Client: My target is a tRNA-specific adenosine deaminase from Pseudomonadota, or perhaps one domain of it. Enzymes of this family convert adenosine to inosine in tRNA. The binder is a 76-residue minibinder.
Target sequence: MSCAFSEARAAMERGEVPVGAVIVRNGKILSFAGNQTLGDRDPTSHAEILAIRRACSAENSERLTGCDLYVTLEPCAMCAAAISFARLRRLYFAAPDPKGGAVEHGARFFSQPTCHHAPEIYGGIRALEAAEMLTSFFLSRR
Starting design: DREEIRSAVNRYERYLREAEHSENEDAFTFLLYLFRTVLQAARRAGDERNARRAQALYDRAARLFEQVKERARRNQ

In silico complex, binder last:
Amino acid sequence: MSCAFSEARAAMERGEVPVGAVIVRNGKILSFAGNQTLGDRDPTSHAEILAIRRACSAENSERLTGCDLYVTLEPCAMCAAAISFARLRRLYFAAPDPKGGAVEHGARFFSQPTCHHAPEIYGGIRALEAAEMLTSFFLSRR
Amino acid sequence: DREEIRSAVNRYERYLREAEHSENEDAFTFLLYLFRTVLQAARRAGDERNARRAQALYDRAARLFEQVKERARRNQ
């Protein structure tokens, strides 16, 4: 999780929403990314999507079986679907997102009968630290 | 720890003061989470004063959030 928080802080320094993601296999980091929707001018450039793409490139595969994703904010529906398609083993997330999240809120993507693959899910890891970072960022964007 | 609870409540109260001048709905989402969490911590610690403070700040933030959402709907 510490690397994901470092990516979130780096995203904030770039003026991006402070979300960071890391993909790990067997204790080794395969990829990391921060949010880049503004920098890329691409609404799909979420930290999770970028981390998945980078890990798949590094592994020469469209599947990340046996890999774990760490992210500082509850994934939205787009990212939850990407997590499912990548066949990730575990999802760890920090802050809940009642407005935009799709794991414990909204669509609850992994609980739907049409979901092909669901990771093991662990939320709330260093959640206050993530929520404080997000609160501070959004208040600064008056 | 009651000192950590007090420090957190003081910090989150400052965030709410800043939020009183904000139209950013996302800030309120996370701020309400922070107040709820510190309220639960204060209750578990038996810190009634800071639990009452956190509840009052939560309620105030929730009302402000509803006002911000209403203004956003009118401007669509």
Where on the target does the binder sit?

Consultant: Mostly on a helical stretch near the end of the target's chain: Ala127, Leu128, Ala131, Glu132, Leu134, Thr135, Phe138 and Leu139. Loop residues Leu73, Pro96, Asp97, Pro98, Lys99 and Arg142 border it. The surface is largely nonpolar, with charges at its edges. Structures and outcomes alike are computed, not measured, and no experiment backs them.

Client: Which parts of the binder meet that surface?

Consultant: Two helices and the loop between them. On helix 1, the binder's Arg11 and Tyr12 meet the target's Glu132, and Tyr15 lies nearby. On helix 2, Phe30, Tyr33 and Leu34 cover the nonpolar middle, while Glu25 and Asp26 pair with the target's Lys99. Asn24, in the loop, reaches the target's Phe138. This design is the first incumbent.

Client: Start with helix 1. What does leucine in place of Tyr15 do to affinity for the target?

Consultant: It leaves predicted affinity about where it is, so the incumbent keeps Tyr15. Both side chains rest against the target's Thr135 and Leu139. The likely reason is that this spot mainly asks for nonpolar bulk, which leucine also supplies.

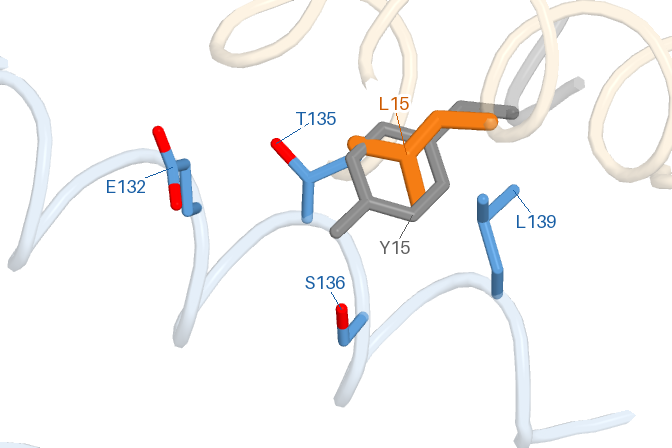
Close-up of leucine (orange) in place of Tyr15 (gray), with the target's Glu132, Thr135, Ser136 and Leu139 in blue. Each close-up shows one of several predicted models, with close polar atoms joined by dashes; the text follows the consensus of the predictions, so the two can differ.

Client: Classify phenylalanine in place of Tyr33, on helix 2: affinity-enhancing, affinity-reducing, or neutral?

Consultant: Neutral, by prediction, and the incumbent stands. Tyr33 lies against the target's Pro96, Ala127 and Ala131, and phenylalanine touches the same three. The mutation removes only a hydroxyl, which apparently contributes little here.

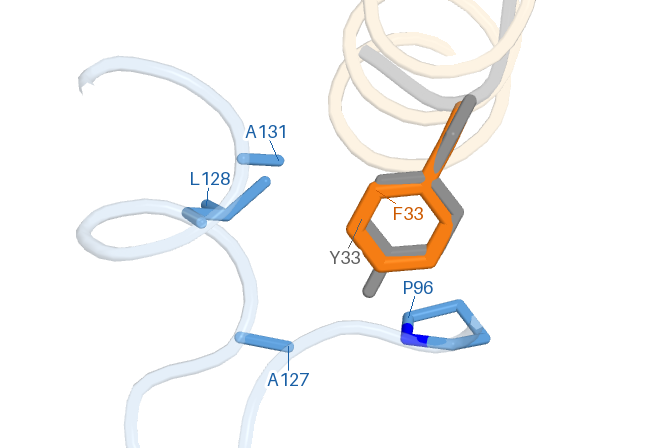
Close-up of phenylalanine in place of Tyr33, near the target's Pro96, Ala127, Leu128 and Ala131.

Client: Which direction does binding move with tryptophan in place of Asn24, in the loop?

Consultant: Downward, in the prediction, so Asn24 stays. Its side chain hydrogen-bonds to the backbone of the target's Phe138 and rests on that residue. Tryptophan turns to the target's Arg141 instead, contacting it and hydrogen-bonding to its backbone. A side chain this large probably fits poorly at this loop position, even though it finds a new partner.

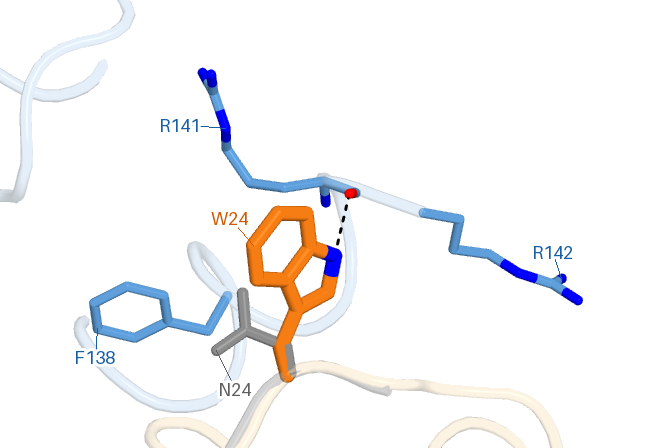
Close-up of tryptophan in place of Asn24, near the target's Phe138, Arg141 and Arg142.

Client: Choose one label for tryptophan in place of Leu34, on helix 2: beneficial, detrimental, or neutral.

Consultant: Detrimental, and by a large predicted margin; the mutation is dropped. Leu34 nestles against the target's Ala131, Glu132 and Thr135. With tryptophan, the model cannot settle on a reliable placement at the interface. The larger side chain is probably too big for the space leucine fills.

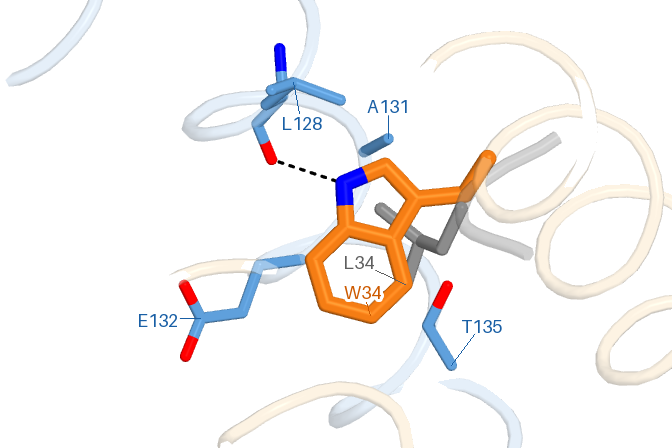
Close-up of tryptophan in place of Leu34, near the target's Leu128, Ala131, Glu132 and Thr135.

Client: Should I prioritize proline in place of Phe30, also on helix 2, when choosing which binders to make?

Consultant: No, deprioritize it; predicted binding falls. Phe30 spans the target's Leu73, Leu134, Thr135 and Phe138, whereas proline keeps only Leu134 and Thr135. The binder's Asn24 also loses its packing against Phe138. Proline lacks the aromatic ring and tends to disrupt helices, and either could contribute. Phe30 remains in the incumbent.

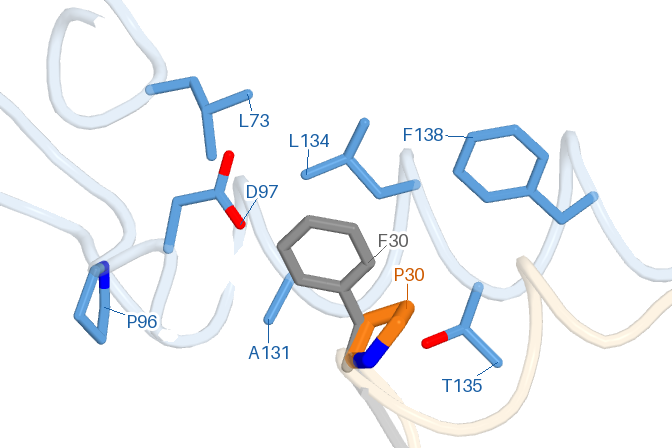
Close-up of proline in place of Phe30, near the target's Leu73, Leu134, Thr135 and Phe138.

Client: What does leucine in place of Phe35, on the same helix, do to affinity?

Consultant: It raises predicted affinity, so this mutant becomes the incumbent and Leu35 is carried forward. The contacts don't explain the gain: neither side chain touches the target steadily, and the binder's Asn24 even loses its hydrogen bond to the backbone of the target's Phe138. An effect within the binder itself is possible, but nothing here shows one.

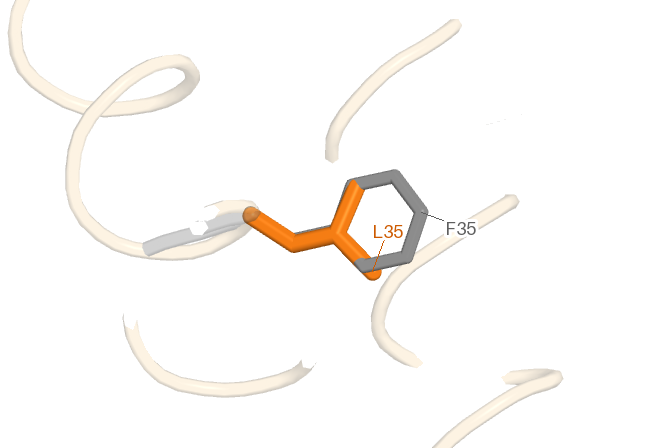
Close-up of leucine in place of Phe35, with no target residue close enough to be drawn.

Client: With Leu35 in place, classify alanine in place of Phe30: affinity-enhancing, affinity-reducing, or neutral?

Consultant: Affinity-reducing, with a large predicted loss, so Phe30 stays. The phenylalanine touches the target's Leu73, Leu134, Thr135 and Phe138; for alanine the model offers no dependable arrangement. Alanine is probably too small to fill the space the ring occupies.

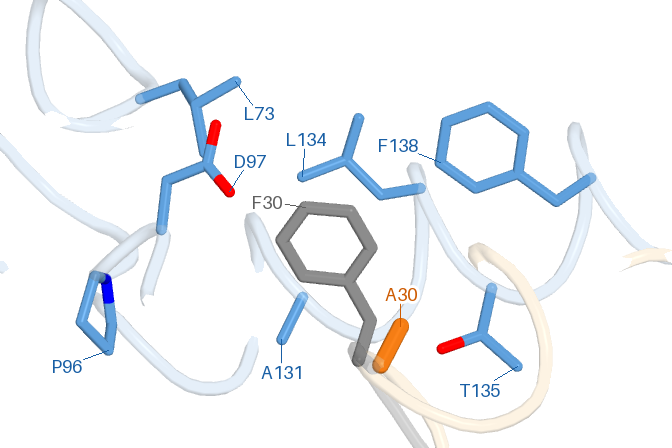
Close-up of alanine in place of Phe30, near the target's Leu73, Leu134, Thr135 and Phe138.

Client: Which direction does binding move with leucine in place of Tyr15, now that the incumbent carries Leu35?

Consultant: Nowhere much; the prediction is again about flat, and Tyr15 stays. Leucine keeps the contacts with the target's Thr135 and Leu139. The binder's Asn24 regains its hydrogen bond to the backbone of the target's Phe138, yet the mutant gains nothing noticeable. As before, nonpolar bulk seems to be enough at position 15.

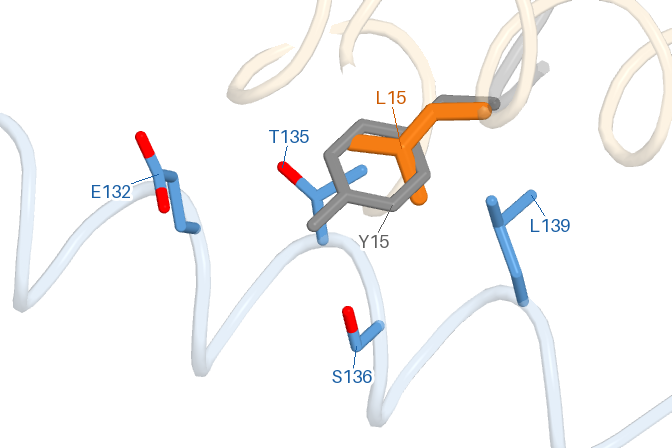
Close-up of leucine in place of Tyr15 on the Leu35 background, near the target's Glu132, Thr135, Ser136 and Leu139.

Client: Choose one label for asparagine in place of Tyr33: beneficial, detrimental, or neutral.

Consultant: Detrimental, with a large predicted drop, so the mutation is not kept. In this incumbent Tyr33 covers the target's Pro96, Ala127, Leu128 and Ala131; asparagine just grazes Pro96. The binder's Asn24 recovers its hydrogen bond to Phe138's backbone, but that does not rescue the mutant. Phenylalanine is tolerated here and asparagine is not, which suggests that the ring matters more than polarity.

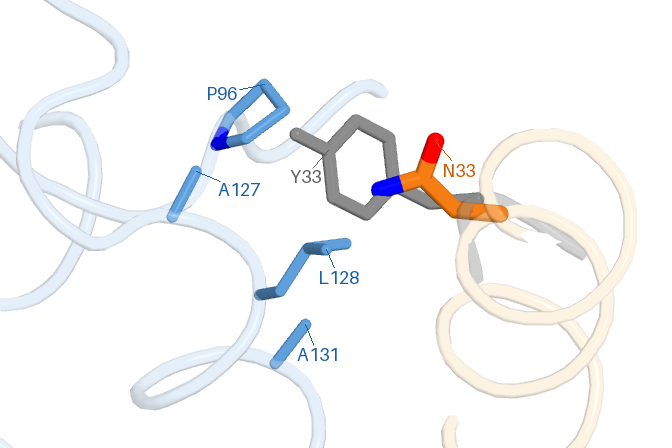
Close-up of asparagine in place of Tyr33, near the target's Pro96, Ala127, Leu128 and Ala131.

Client: Should I prioritize asparagine in place of Asp26, near the start of helix 2?

Consultant: No particular reason to; predicted binding is about the same, and Asp26 stays. Aspartate forms a salt bridge with the target's Lys99 and rests on Phe138. Asparagine, being uncharged, gives up the salt bridge but keeps the Phe138 contact. The charge pair seems to add little at this position.

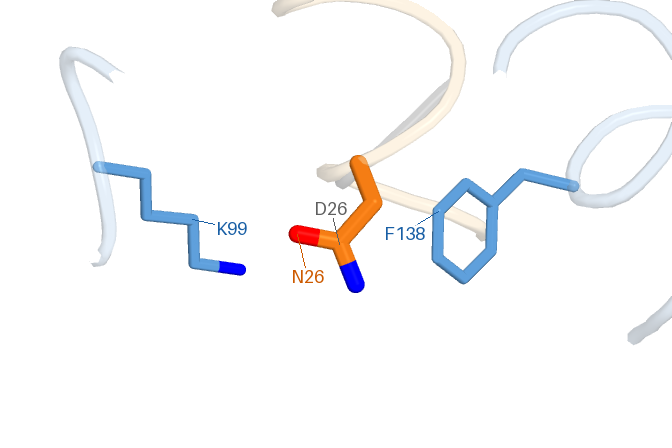
Close-up of asparagine in place of Asp26, near the target's Lys99 and Phe138.

Client: What does glutamine in place of Ala27, one residue along, do to affinity?

Consultant: It reduces predicted affinity, so Ala27 stays. Glutamine still lies on the target's Phe138 and Leu139, and its side chain adds a hydrogen bond to Phe138's backbone. Around it, though, contacts shift: the binder's Phe30 gains Asp97 and Ala131 but loses Thr135, and Thr29 comes away from Pro98. A polar side chain is probably a poor match for this nonpolar patch.

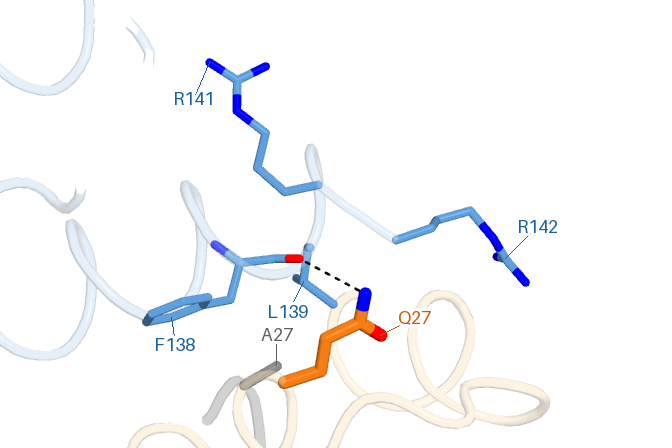
Close-up of glutamine in place of Ala27, near the target's Phe138, Leu139, Arg141 and Arg142.

Client: Classify leucine in place of the same Ala27: affinity-enhancing, affinity-reducing, or neutral?

Consultant: Neutral, by prediction; the incumbent is unchanged. Leucine keeps alanine's contacts with the target's Phe138 and Leu139 and adds Thr135. Meanwhile, the binder's Phe30 loses Thr135 and Leu34 loses Leu128, so gains and losses may cancel. Extra nonpolar bulk appears tolerable here, though not useful.

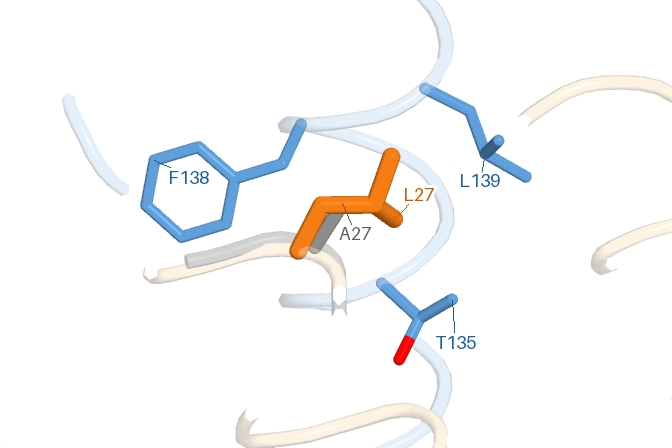
Close-up of leucine in place of Ala27, near the target's Thr135, Phe138 and Leu139.

Client: Which direction does binding move with leucine in place of Phe30?

Consultant: Downward, by prediction, and Phe30 is retained. Leucine still meets the target's Leu134, Thr135 and Phe138 but no longer reaches Leu73, and the binder's Tyr33 loses Ala127. Leucine is nonpolar too, so the shortfall probably reflects the missing aromatic ring.

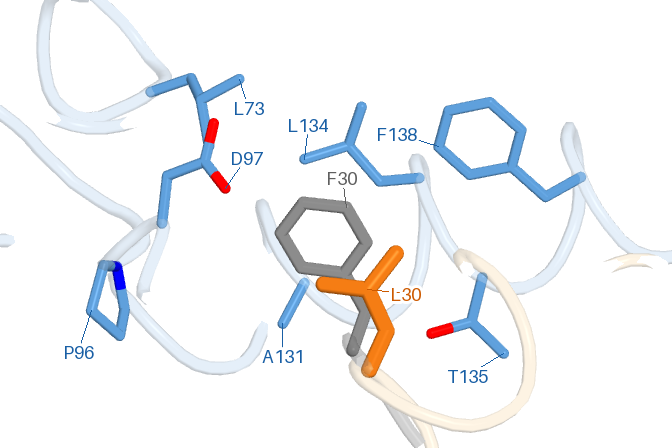
Close-up of leucine in place of Phe30, near the target's Leu73, Leu134, Thr135 and Phe138.

Client: Choose one label for serine in place of Asn24, in the loop: beneficial, detrimental, or neutral.

Consultant: Beneficial, in the prediction. The mutant becomes the incumbent, carrying Ser24 together with Leu35. Asn24 rests on the target's Phe138, while serine makes only slight contact with it, so the contacts don't account for the gain. Given how tryptophan fares here, a small side chain may simply suit the loop better.

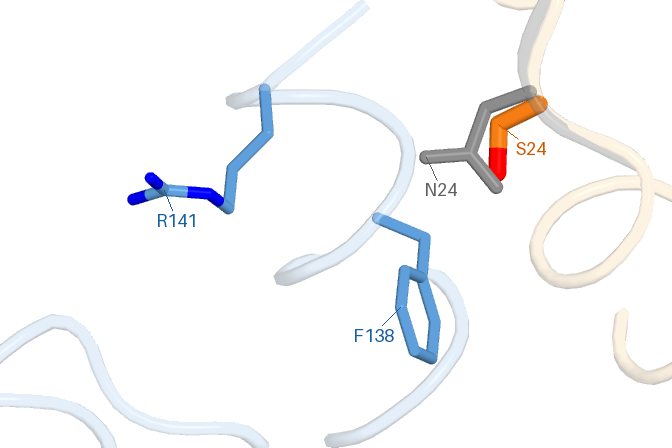
Close-up of serine in place of Asn24, near the target's Phe138 and Arg141.

Client: On that incumbent, should I prioritize isoleucine in place of Ala19, on helix 1?

Consultant: No, deprioritize it; predicted binding falls by a large margin, and Ala19 stays. Alanine only brushes the target's Leu139. Isoleucine presses firmly against it, while the binder's Ala27 loses its own contact with that residue. The added bulk probably crowds a tight spot.

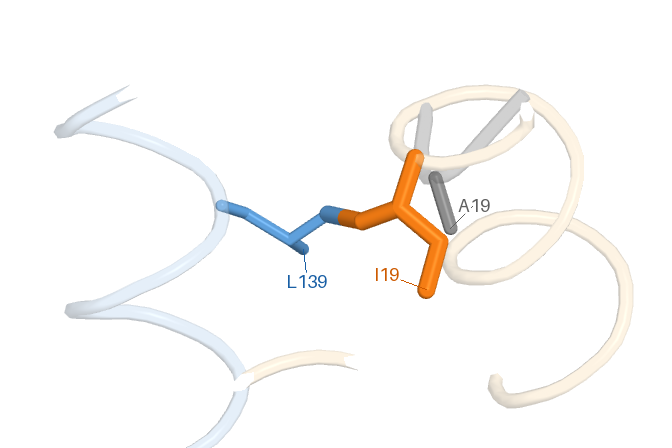
Close-up of isoleucine in place of Ala19, near the target's Leu139.

Client: What does methionine in place of Glu23, in the loop, do to affinity?

Consultant: It reduces predicted affinity, so Glu23 stays. Glutamate lightly touches the target's Arg142; methionine has no lasting contact with the target. The binder's Glu18 picks up Leu139, without making up the difference. Losing a negative charge near a positive arginine may be the cause, though so light a touch is thin evidence.

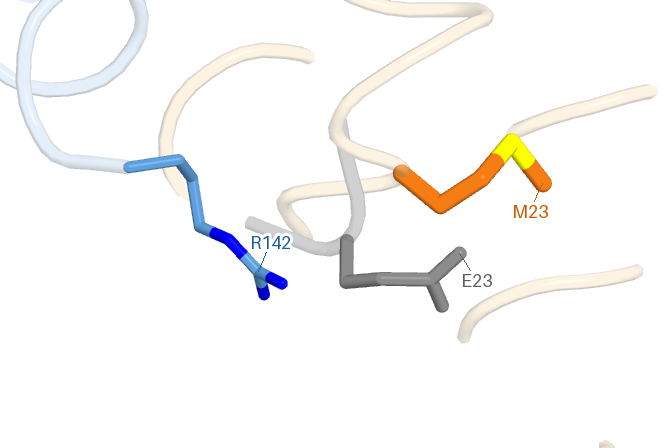
Close-up of methionine in place of Glu23, near the target's Arg142.

Client: Classify histidine in place of Ala19: affinity-enhancing, affinity-reducing, or neutral?

Consultant: Affinity-reducing, and again the predicted loss is large; Ala19 remains. Like isoleucine, histidine packs against the target's Leu139 where alanine hardly reaches it. The two replacements differ in polarity but share greater size, which points to limited room.

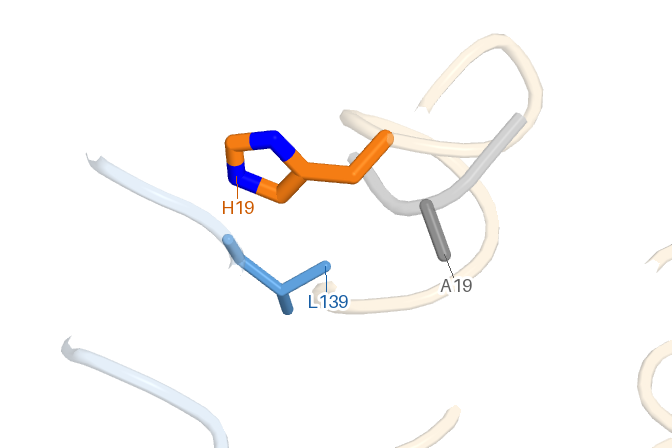
Close-up of histidine in place of Ala19, near the target's Leu139.

Client: Which direction does binding move with aspartate in place of Glu18, next door?

Consultant: Nowhere much, by prediction, so the incumbent keeps Glu18. Both side chains make only marginal contact with the target's Leu139. The mutation preserves the negative charge and shortens the side chain slightly, a small change at the edge of the interface.

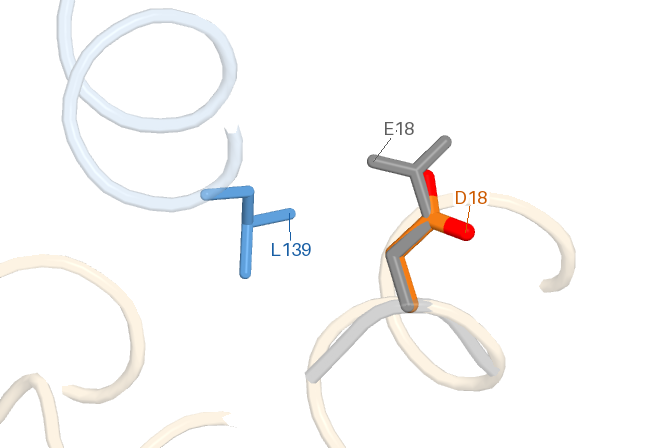
Close-up of aspartate in place of Glu18, near the target's Leu139.

Client: Choose one label for methionine in place of Arg11, on helix 1: beneficial, detrimental, or neutral.

Consultant: Neutral, by prediction, and Arg11 stays. Arginine forms a salt bridge with the target's Glu132; methionine cannot, but it still lies against that residue. The remaining contact may be enough to offset the lost charge pair.

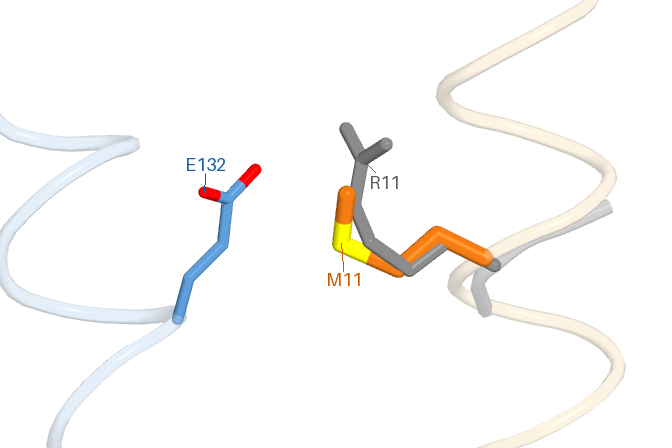
Close-up of methionine in place of Arg11, near the target's Glu132.

Client: Which design is the best overall, then?

Consultant: The incumbent with two mutations, leucine in place of Phe35 and serine in place of Asn24. It is predicted to bind far better than the starting design, with a confidently modelled interface.
Final design: DREEIRSAVNRYERYLREAEHSESEDAFTFLLYLLRTVLQAARRAGDERNARRAQALYDRAARLFEQVKERARRNQ

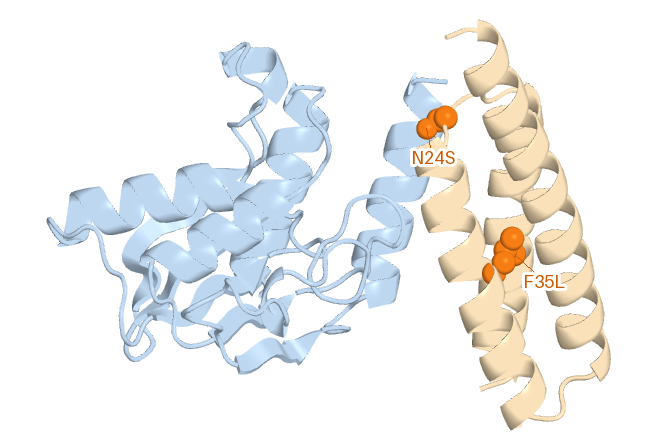
The whole final complex, with the target in pale blue, the binder in pale orange, and the side chains that differ from the start as orange spheres.

Client: What does this target want from a binder?

Consultant: The predictions favor a nonpolar helix face with aromatic rings at two points. Position 30 needs phenylalanine, set among the target's Leu73, Leu134, Thr135 and Phe138; leucine, proline and alanine all fall short. Position 33 needs a ring against Pro96, Ala127 and Ala131: tyrosine and phenylalanine serve equally, and asparagine fails badly. Position 34 favors leucine over tryptophan. Position 15 accepts tyrosine or leucine against Thr135 and Leu139.

Client: And where should I be careful?

Consultant: Keep position 19 small, since both larger side chains cost heavily beside the target's Leu139. At position 27, alanine or leucine is preferable to glutamine. In the loop, serine is favored at 24 and tryptophan disfavored, and glutamate is better kept at 23. The salt bridges from Arg11 to Glu132 and from Asp26 to Lys99 look replaceable one at a time; losing both together is untested. Leucine at 35 helps for reasons the contacts don't reveal. More contact is not a reliable guide either: several mutants gain contacts or hydrogen bonds and are still predicted to bind no better, or worse.